Interface mutations in a nanobody designed against a bacterial HEPN domain-containing protein

Target, the HEPN domain-containing protein: MNRHERLKISQDYVNEAKELISFGVETHYIMNALYYSMFNAVLAVLDIDDFSGYTHDKIFEVFDEKLVKKKKFPEELFDSLKFARTFRHKCDDDSSCELVPEPTLDEVQSLYPKVIDFLSVSVQLSQ

Starting nanobody: QVQLVESGGGLVQAGGSLRLSCAASGSISRFFNIGWYRQAPGKERELVAAIRLIDGDIYYADSVKGRFTISRDNAKNTVYLQMNSLKPEDTAVYYCAAKEYGREDPYWGQGTQVTVSS

Residues are numbered sequentially along each chain, without an antibody numbering scheme. All structures were computed, and every effect on binding should be read as a prediction rather than a measurement.

The target site was largely helical. It combined acidic residues (Asp12, Glu16, Glu19, Glu26) with nonpolar and aromatic ones (Ile9, Tyr13, Leu20, Phe23, Val25, Tyr29).

In the starting nanobody's CDR1 loop, Phe32 lay against target Asp12, Tyr13 and Glu16, and Asn33 hydrogen-bonded to that glutamate. In CDR2, Arg52 formed a salt bridge with target Glu16, while Ile54, Asp55, Asp57 and Tyr59 met the surface around target Tyr13 and Tyr29. In CDR3, Lys99, Tyr101 and Gly102 engaged target Glu19, Ile9 and Asp12, respectively. Framework residues reached target Phe23 and Glu26. Each variant was built on and compared with the current lead, initially this starting design.

With R52Y and D57E, predicted binding went down sharply. Binder Arg52 had paired with target Glu16 and rested against Tyr13, Tyr29 and Ala33, while binder Asp57 had contacted target Tyr29 and Asn32. The variant could not be placed reliably on the target. Loss of the salt bridge was a plausible cause, although the mutations were not separated here.

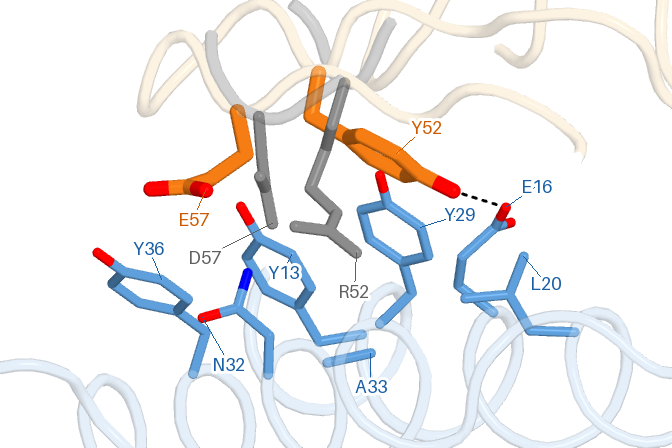
R52Y and D57E near target Tyr13, Glu16, Tyr29 and Asn32, with old side chains in gray, new ones in orange and target residues in blue. Throughout, dashed lines are the polar contacts of just the one model drawn; the description keeps to bonds found in a majority of the models.

Versus the current lead, the variant carrying D57E and R103E was predicted to be the stronger binder. Binder Glu57 only grazed target Tyr29 and Asn32, and position 103 remained marginal to target Asp12. Binder Arg52 gained a hydrogen bond to target Asn32 but lost its packing against Tyr29, and binder Tyr59 lost its contact with target Glu26. The new hydrogen bond may have helped, but neither mutation could be credited alone. Both were carried forward.

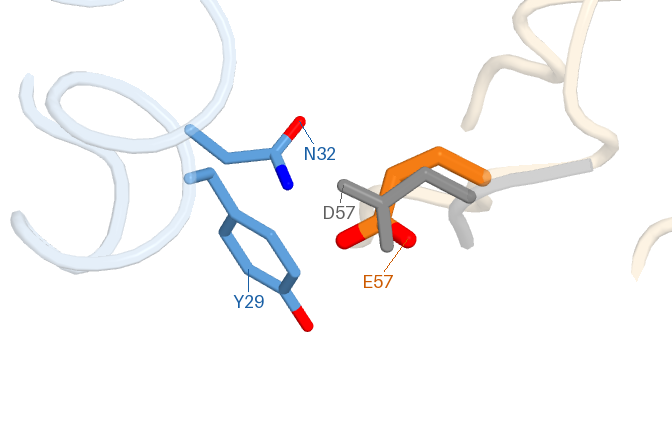
D57E beside target Tyr29 and Asn32.

Following F32S and Y59D, the modeled complex showed severely impaired binding. In the current lead, binder Phe32 covered target Asp12, Tyr13 and Glu16, and binder Tyr59 now hydrogen-bonded to target Glu16 and lay against Leu20 and Tyr29. No dependable binding geometry emerged for the variant. Small polar replacements probably buried less surface, and aspartate added negative charge near an acidic patch.

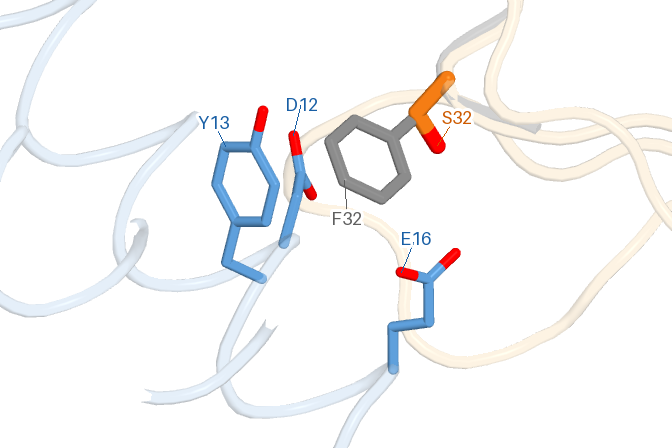
F32S overlaid on the earlier design's pose, with target Asp12, Tyr13 and Glu16.

R52Y alone amounted to a large predicted setback. Binder Arg52 had supplied packing against target Tyr13, a salt bridge to Glu16 and a hydrogen bond to Asn32, whereas the variant's placement was uncertain. A rigid, neutral ring presumably could not replace a flexible, charged side chain that donates hydrogen bonds in several directions.

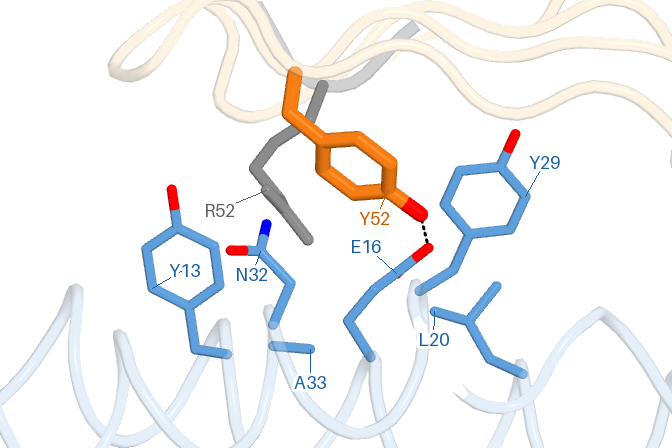
R52Y among target Tyr13, Glu16, Tyr29 and Asn32.

The computed consequence of N33V with K99Y was greatly weakened binding. Valine could not reproduce the side-chain hydrogen bond from binder Asn33 to target Glu16, nor tyrosine the salt bridge from binder Lys99 to target Glu19. Either loss might have mattered, but the model was too uncertain to assign new contacts.

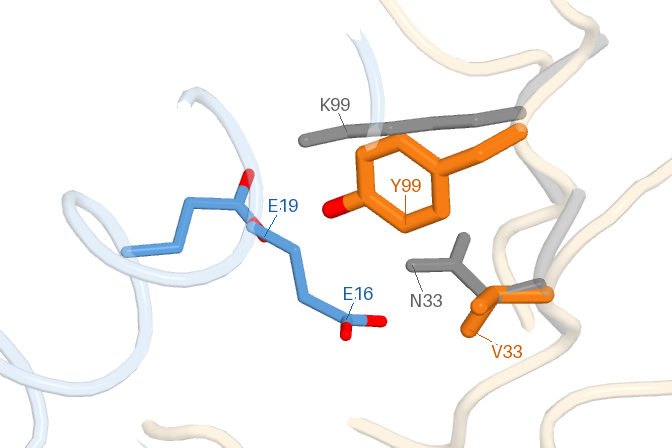
N33V and K99Y overlaid on the earlier design's pose, with target Glu16 and Glu19.

With Y59R and G102Y, predicted binding fell steeply. The binder lost the Tyr59 ring that had met target Glu16, Leu20 and Tyr29, and gained bulk at Gly102, whose backbone had hydrogen-bonded to target Asp12. Without a trustworthy complex, the damage could not be traced to either position.

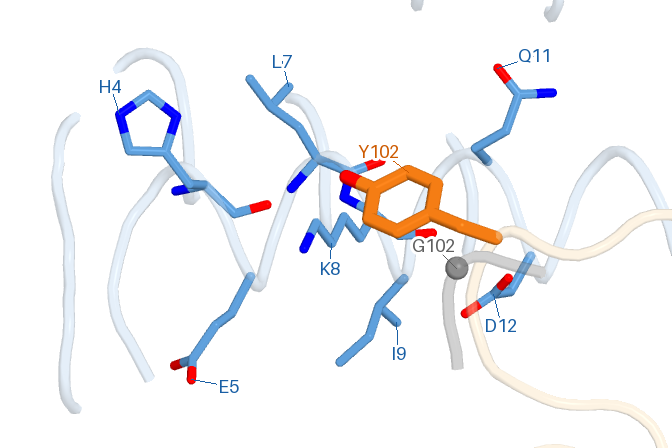
G102Y overlaid on the earlier design's pose, near target Lys8, Ile9, Gln11 and Asp12.

Against the current lead, the variant with E57D and Y101W was expected to be a far weaker binder. Binder Asp57 again packed against target Tyr29, and Trp101 kept the contact with target Ile9 while also reaching Glu5. Binder Arg52, however, lost its hydrogen bond to target Asn32. That bond had also been absent from the starting design, suggesting that aspartate at position 57 supported it less well, though the tryptophan could also explain the decline.

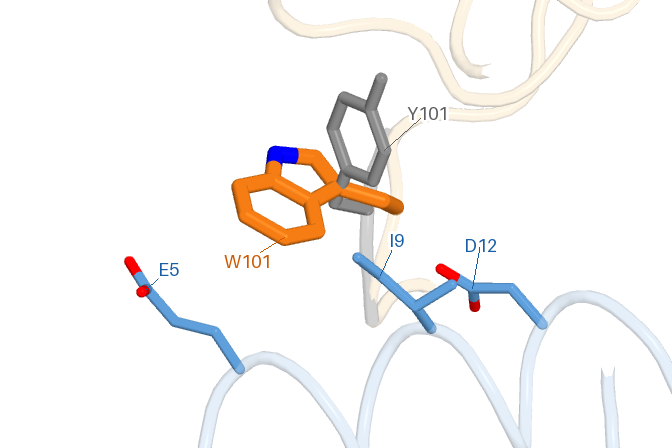
Y101W beside target Glu5, Ile9 and Asp12.

After K99V and G102L, the complex showed greatly impaired binding in the prediction. Valine removed the binder's charged partner for target Glu19, and leucine may have constrained the backbone that had bonded to target Asp12. These explanations remained tentative because the variant had no well-defined orientation on the target.

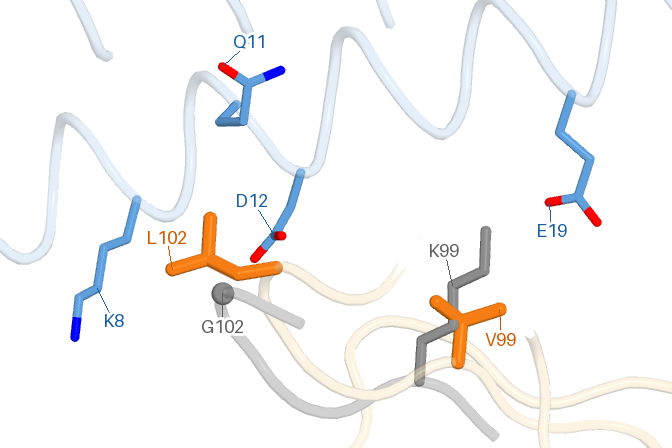
G102L and K99V near target Lys8, Gln11, Asp12 and Glu19.

I58K was computed to be an essentially neutral change. Both isoleucine and lysine only brushed target Tyr29, consistent with a peripheral position. The hydrogen bond from binder Asp55 to target Tyr13 disappeared without evident net cost. The mutation was not retained.

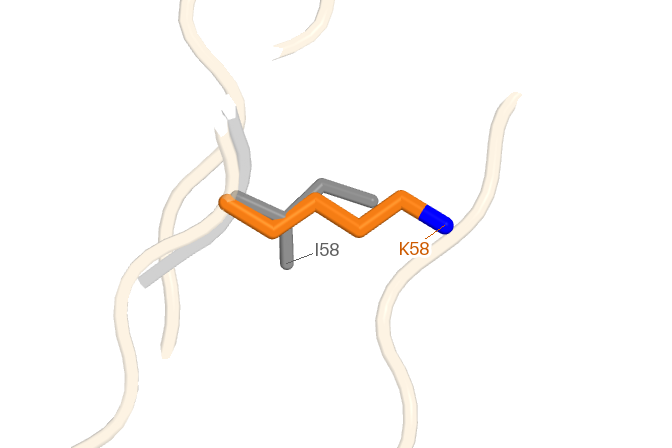
I58K, with no target residue near enough to be drawn.

Y101R resulted in strengthened predicted binding. Arginine lay against target Ile9 just as tyrosine had, so the contacts did not explain the gain. Its positive charge may have suited the acidic surroundings, including target Asp12, although no salt bridge appeared. This variant became the current lead.

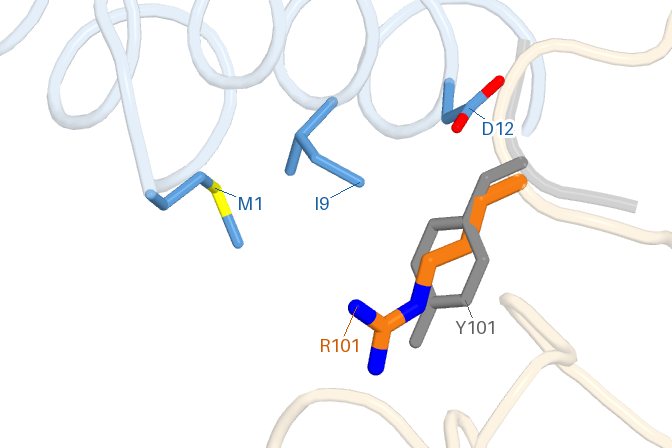
Y101R beside target Met1, Ile9 and Asp12.

With R101W, modeled binding dropped sharply. The tryptophan preserved packing against target Ile9 and extended it to Met1, so broader contact did not make a better design. A bulky, neutral ring seemed less suitable here than a flexible cation, in keeping with the earlier variant containing Trp101.

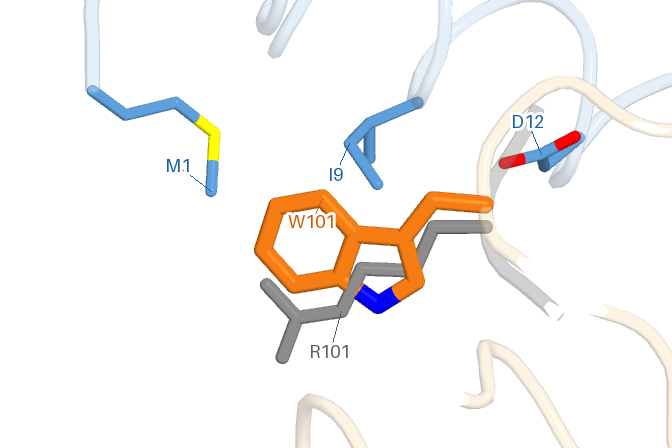
R101W beside target Met1, Ile9 and Asp12.

Relative to the current lead, the variant combining F32K and G102N was predicted to bind far more weakly. The binder's aromatic cover over target Asp12, Tyr13 and Glu16 was removed, along with the glycine that had bonded to Asp12, and no reliable arrangement was found. In this pairing, adding positive charge near the acidic residues evidently did not compensate.

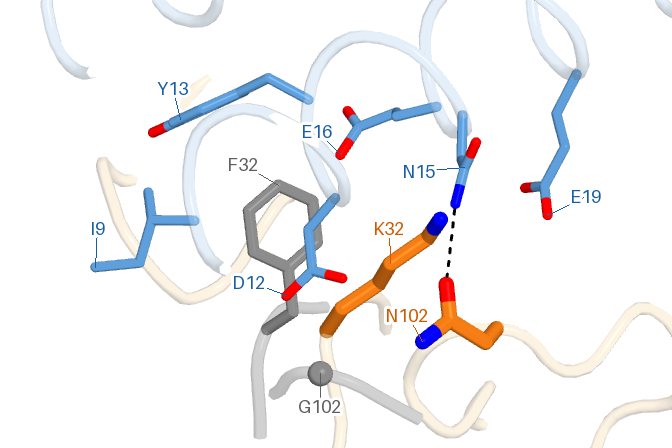
F32K and G102N near target Ile9, Asp12, Tyr13 and Glu16.

Following N33R, the modeled complex showed impaired binding. Binder Arg33 replaced the hydrogen bond to target Glu16 with salt bridges to Glu16 and Glu19, and binder Glu57 gained packing against target Tyr29. Meanwhile, target Glu16 lost its salt bridge with binder Arg52 and its packing with binder Tyr59. The new arginine apparently competed for a carboxylate that was already well paired.

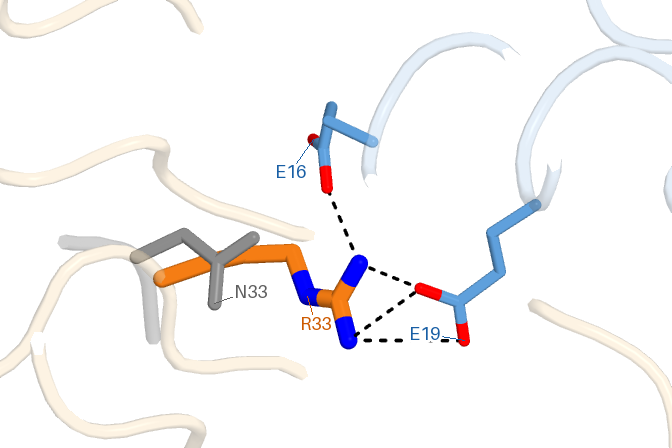
N33R beside target Glu16 and Glu19.

Together, R52W and Y59K were a major setback for predicted binding. Binder Arg52 and Tyr59 had both engaged target Glu16, and their replacements could not be positioned with confidence. As with R52Y, an aromatic residue at position 52 probably sacrificed a useful charge pair, and a lysine nearby did not rescue the design.

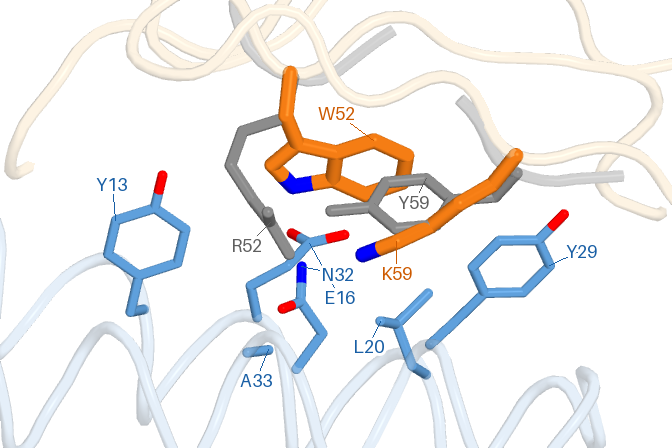
Y59K and R52W among target Tyr13, Glu16, Leu20 and Tyr29.

The expected consequence of Y59T with P106S was stronger binding. Binder Thr59 gave up the tyrosine's contacts with target Glu16 and Leu20 and sat against Val25 and Tyr29. Binder position 106 made no persistent target contact before or after. A compact, branched side chain may have fitted the nonpolar patch well, but an effect of the serine on CDR3 conformation could not be excluded. Both mutations joined the current lead.

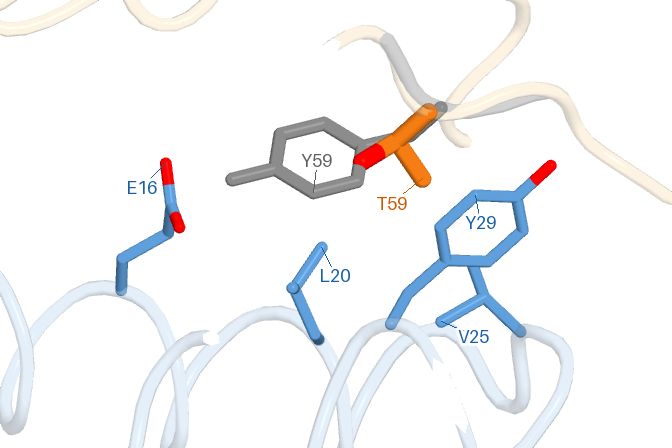
Y59T among target Glu16, Leu20, Val25 and Tyr29.

With N33H and R101W, computed binding went down by a wide margin. Binder Asn33 had bonded to target Glu16 and binder Arg101 had rested on target Ile9, but the variant yielded no credible interface. R101W had already been highly unfavorable alone, so the histidine's own effect remained unknown.

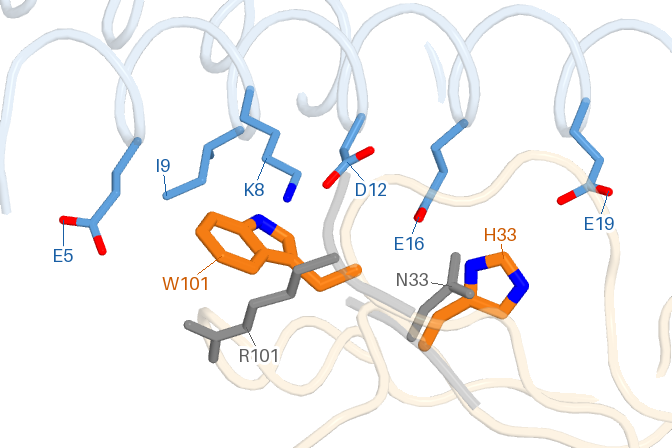
R101W and N33H near target Ile9, Asp12, Glu16 and Glu19.

Versus the current lead, the variant with R52K and E57G was modeled as the weaker binder. Binder Lys52 kept the salt bridge to target Glu16 and packing against Tyr13, but not the hydrogen bond to Asn32. Glycine also abolished the packing that binder Glu57 now made against that asparagine. Binder Asn33 lost its bond to target Glu16, while binder Tyr37 gained one to target Glu19. Conserving the charge at position 52 thus seemed insufficient to preserve the surrounding network in this pair.

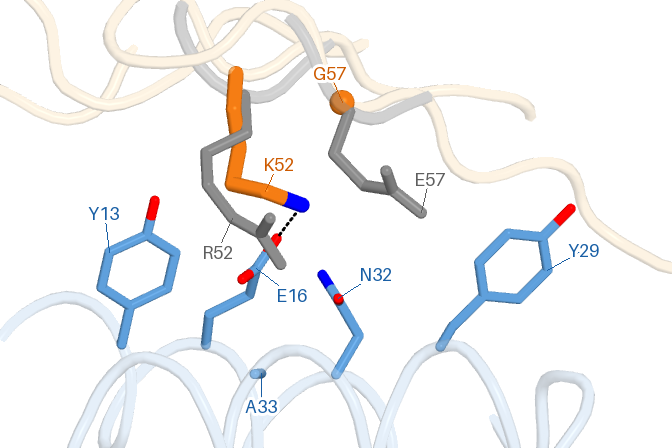
R52K and E57G near target Tyr13, Glu16, Tyr29 and Asn32.

After D55E and G102F, predicted binding in the complex was impaired. Binder Glu55 retained the hydrogen bond to target Tyr13 and added packing against Tyr13 and Tyr36. Binder Phe102 kept the backbone bond to target Asp12 and also met Glu5, Lys8 and Ile9. These contacts did not account for the decline, although loop strain or the cost of ordering larger side chains might have contributed.

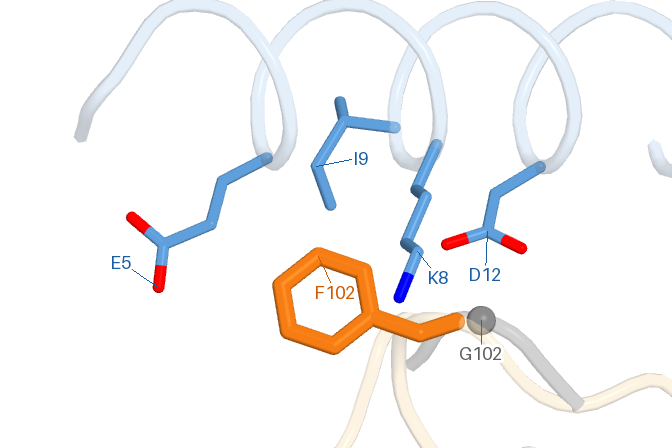
G102F beside target Glu5, Lys8, Ile9 and Asp12.

The best design overall carried D57E, Y59T, Y101R, R103E and P106S. Its interface was modeled with confidence, and it was predicted to bind far better than the starting nanobody.

Final nanobody: QVQLVESGGGLVQAGGSLRLSCAASGSISRFFNIGWYRQAPGKERELVAAIRLIDGEITYADSVKGRFTISRDNAKNTVYLQMNSLKPEDTAVYYCAAKERGEEDSYWGQGTQVTVSS

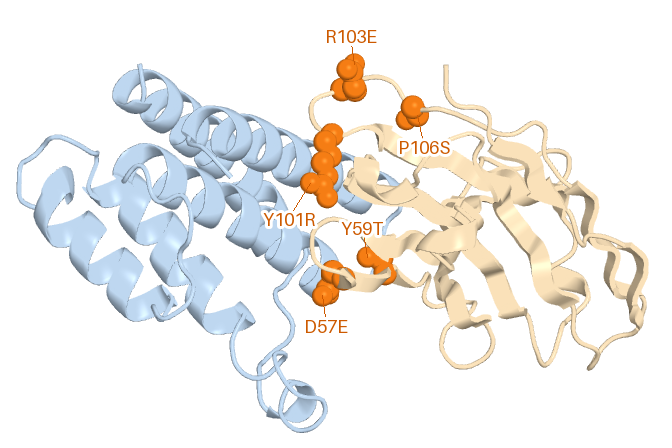
The whole final complex, with the target in pale blue, the binder in pale orange and side chains that differ from the start as orange spheres.

For this target, the predictions favored a binder with well-placed partners for the acidic helix: Arg52 and Asn33 for target Glu16, Lys99 for target Glu19, and the Gly102 backbone for target Asp12. Support was clearest for arginine at position 52, which also reached target Tyr13 and Asn32. Aromatic Phe32, cationic Lys99 and small Gly102 appeared worth keeping, although they were changed only in paired mutations. Arginine was preferred to either aromatic tried at position 101, beside target Ile9. Glutamate at 57, near target Asn32, and compact threonine at 59, against target Val25 and Tyr29, were each favored alongside a second mutation. In the binder's framework, Tyr37 and Leu47 covered target Phe23, the Tyr60 backbone bonded to target Tyr29, and Lys65 paired with target Glu26, though none was varied.

The predictions argued against aromatic residues at binder position 52, tryptophan at 101 and a competing arginine at 33. They generally favored preserving the polar network around target Glu16 and Asn32 over enlarging side chains to touch more of the target.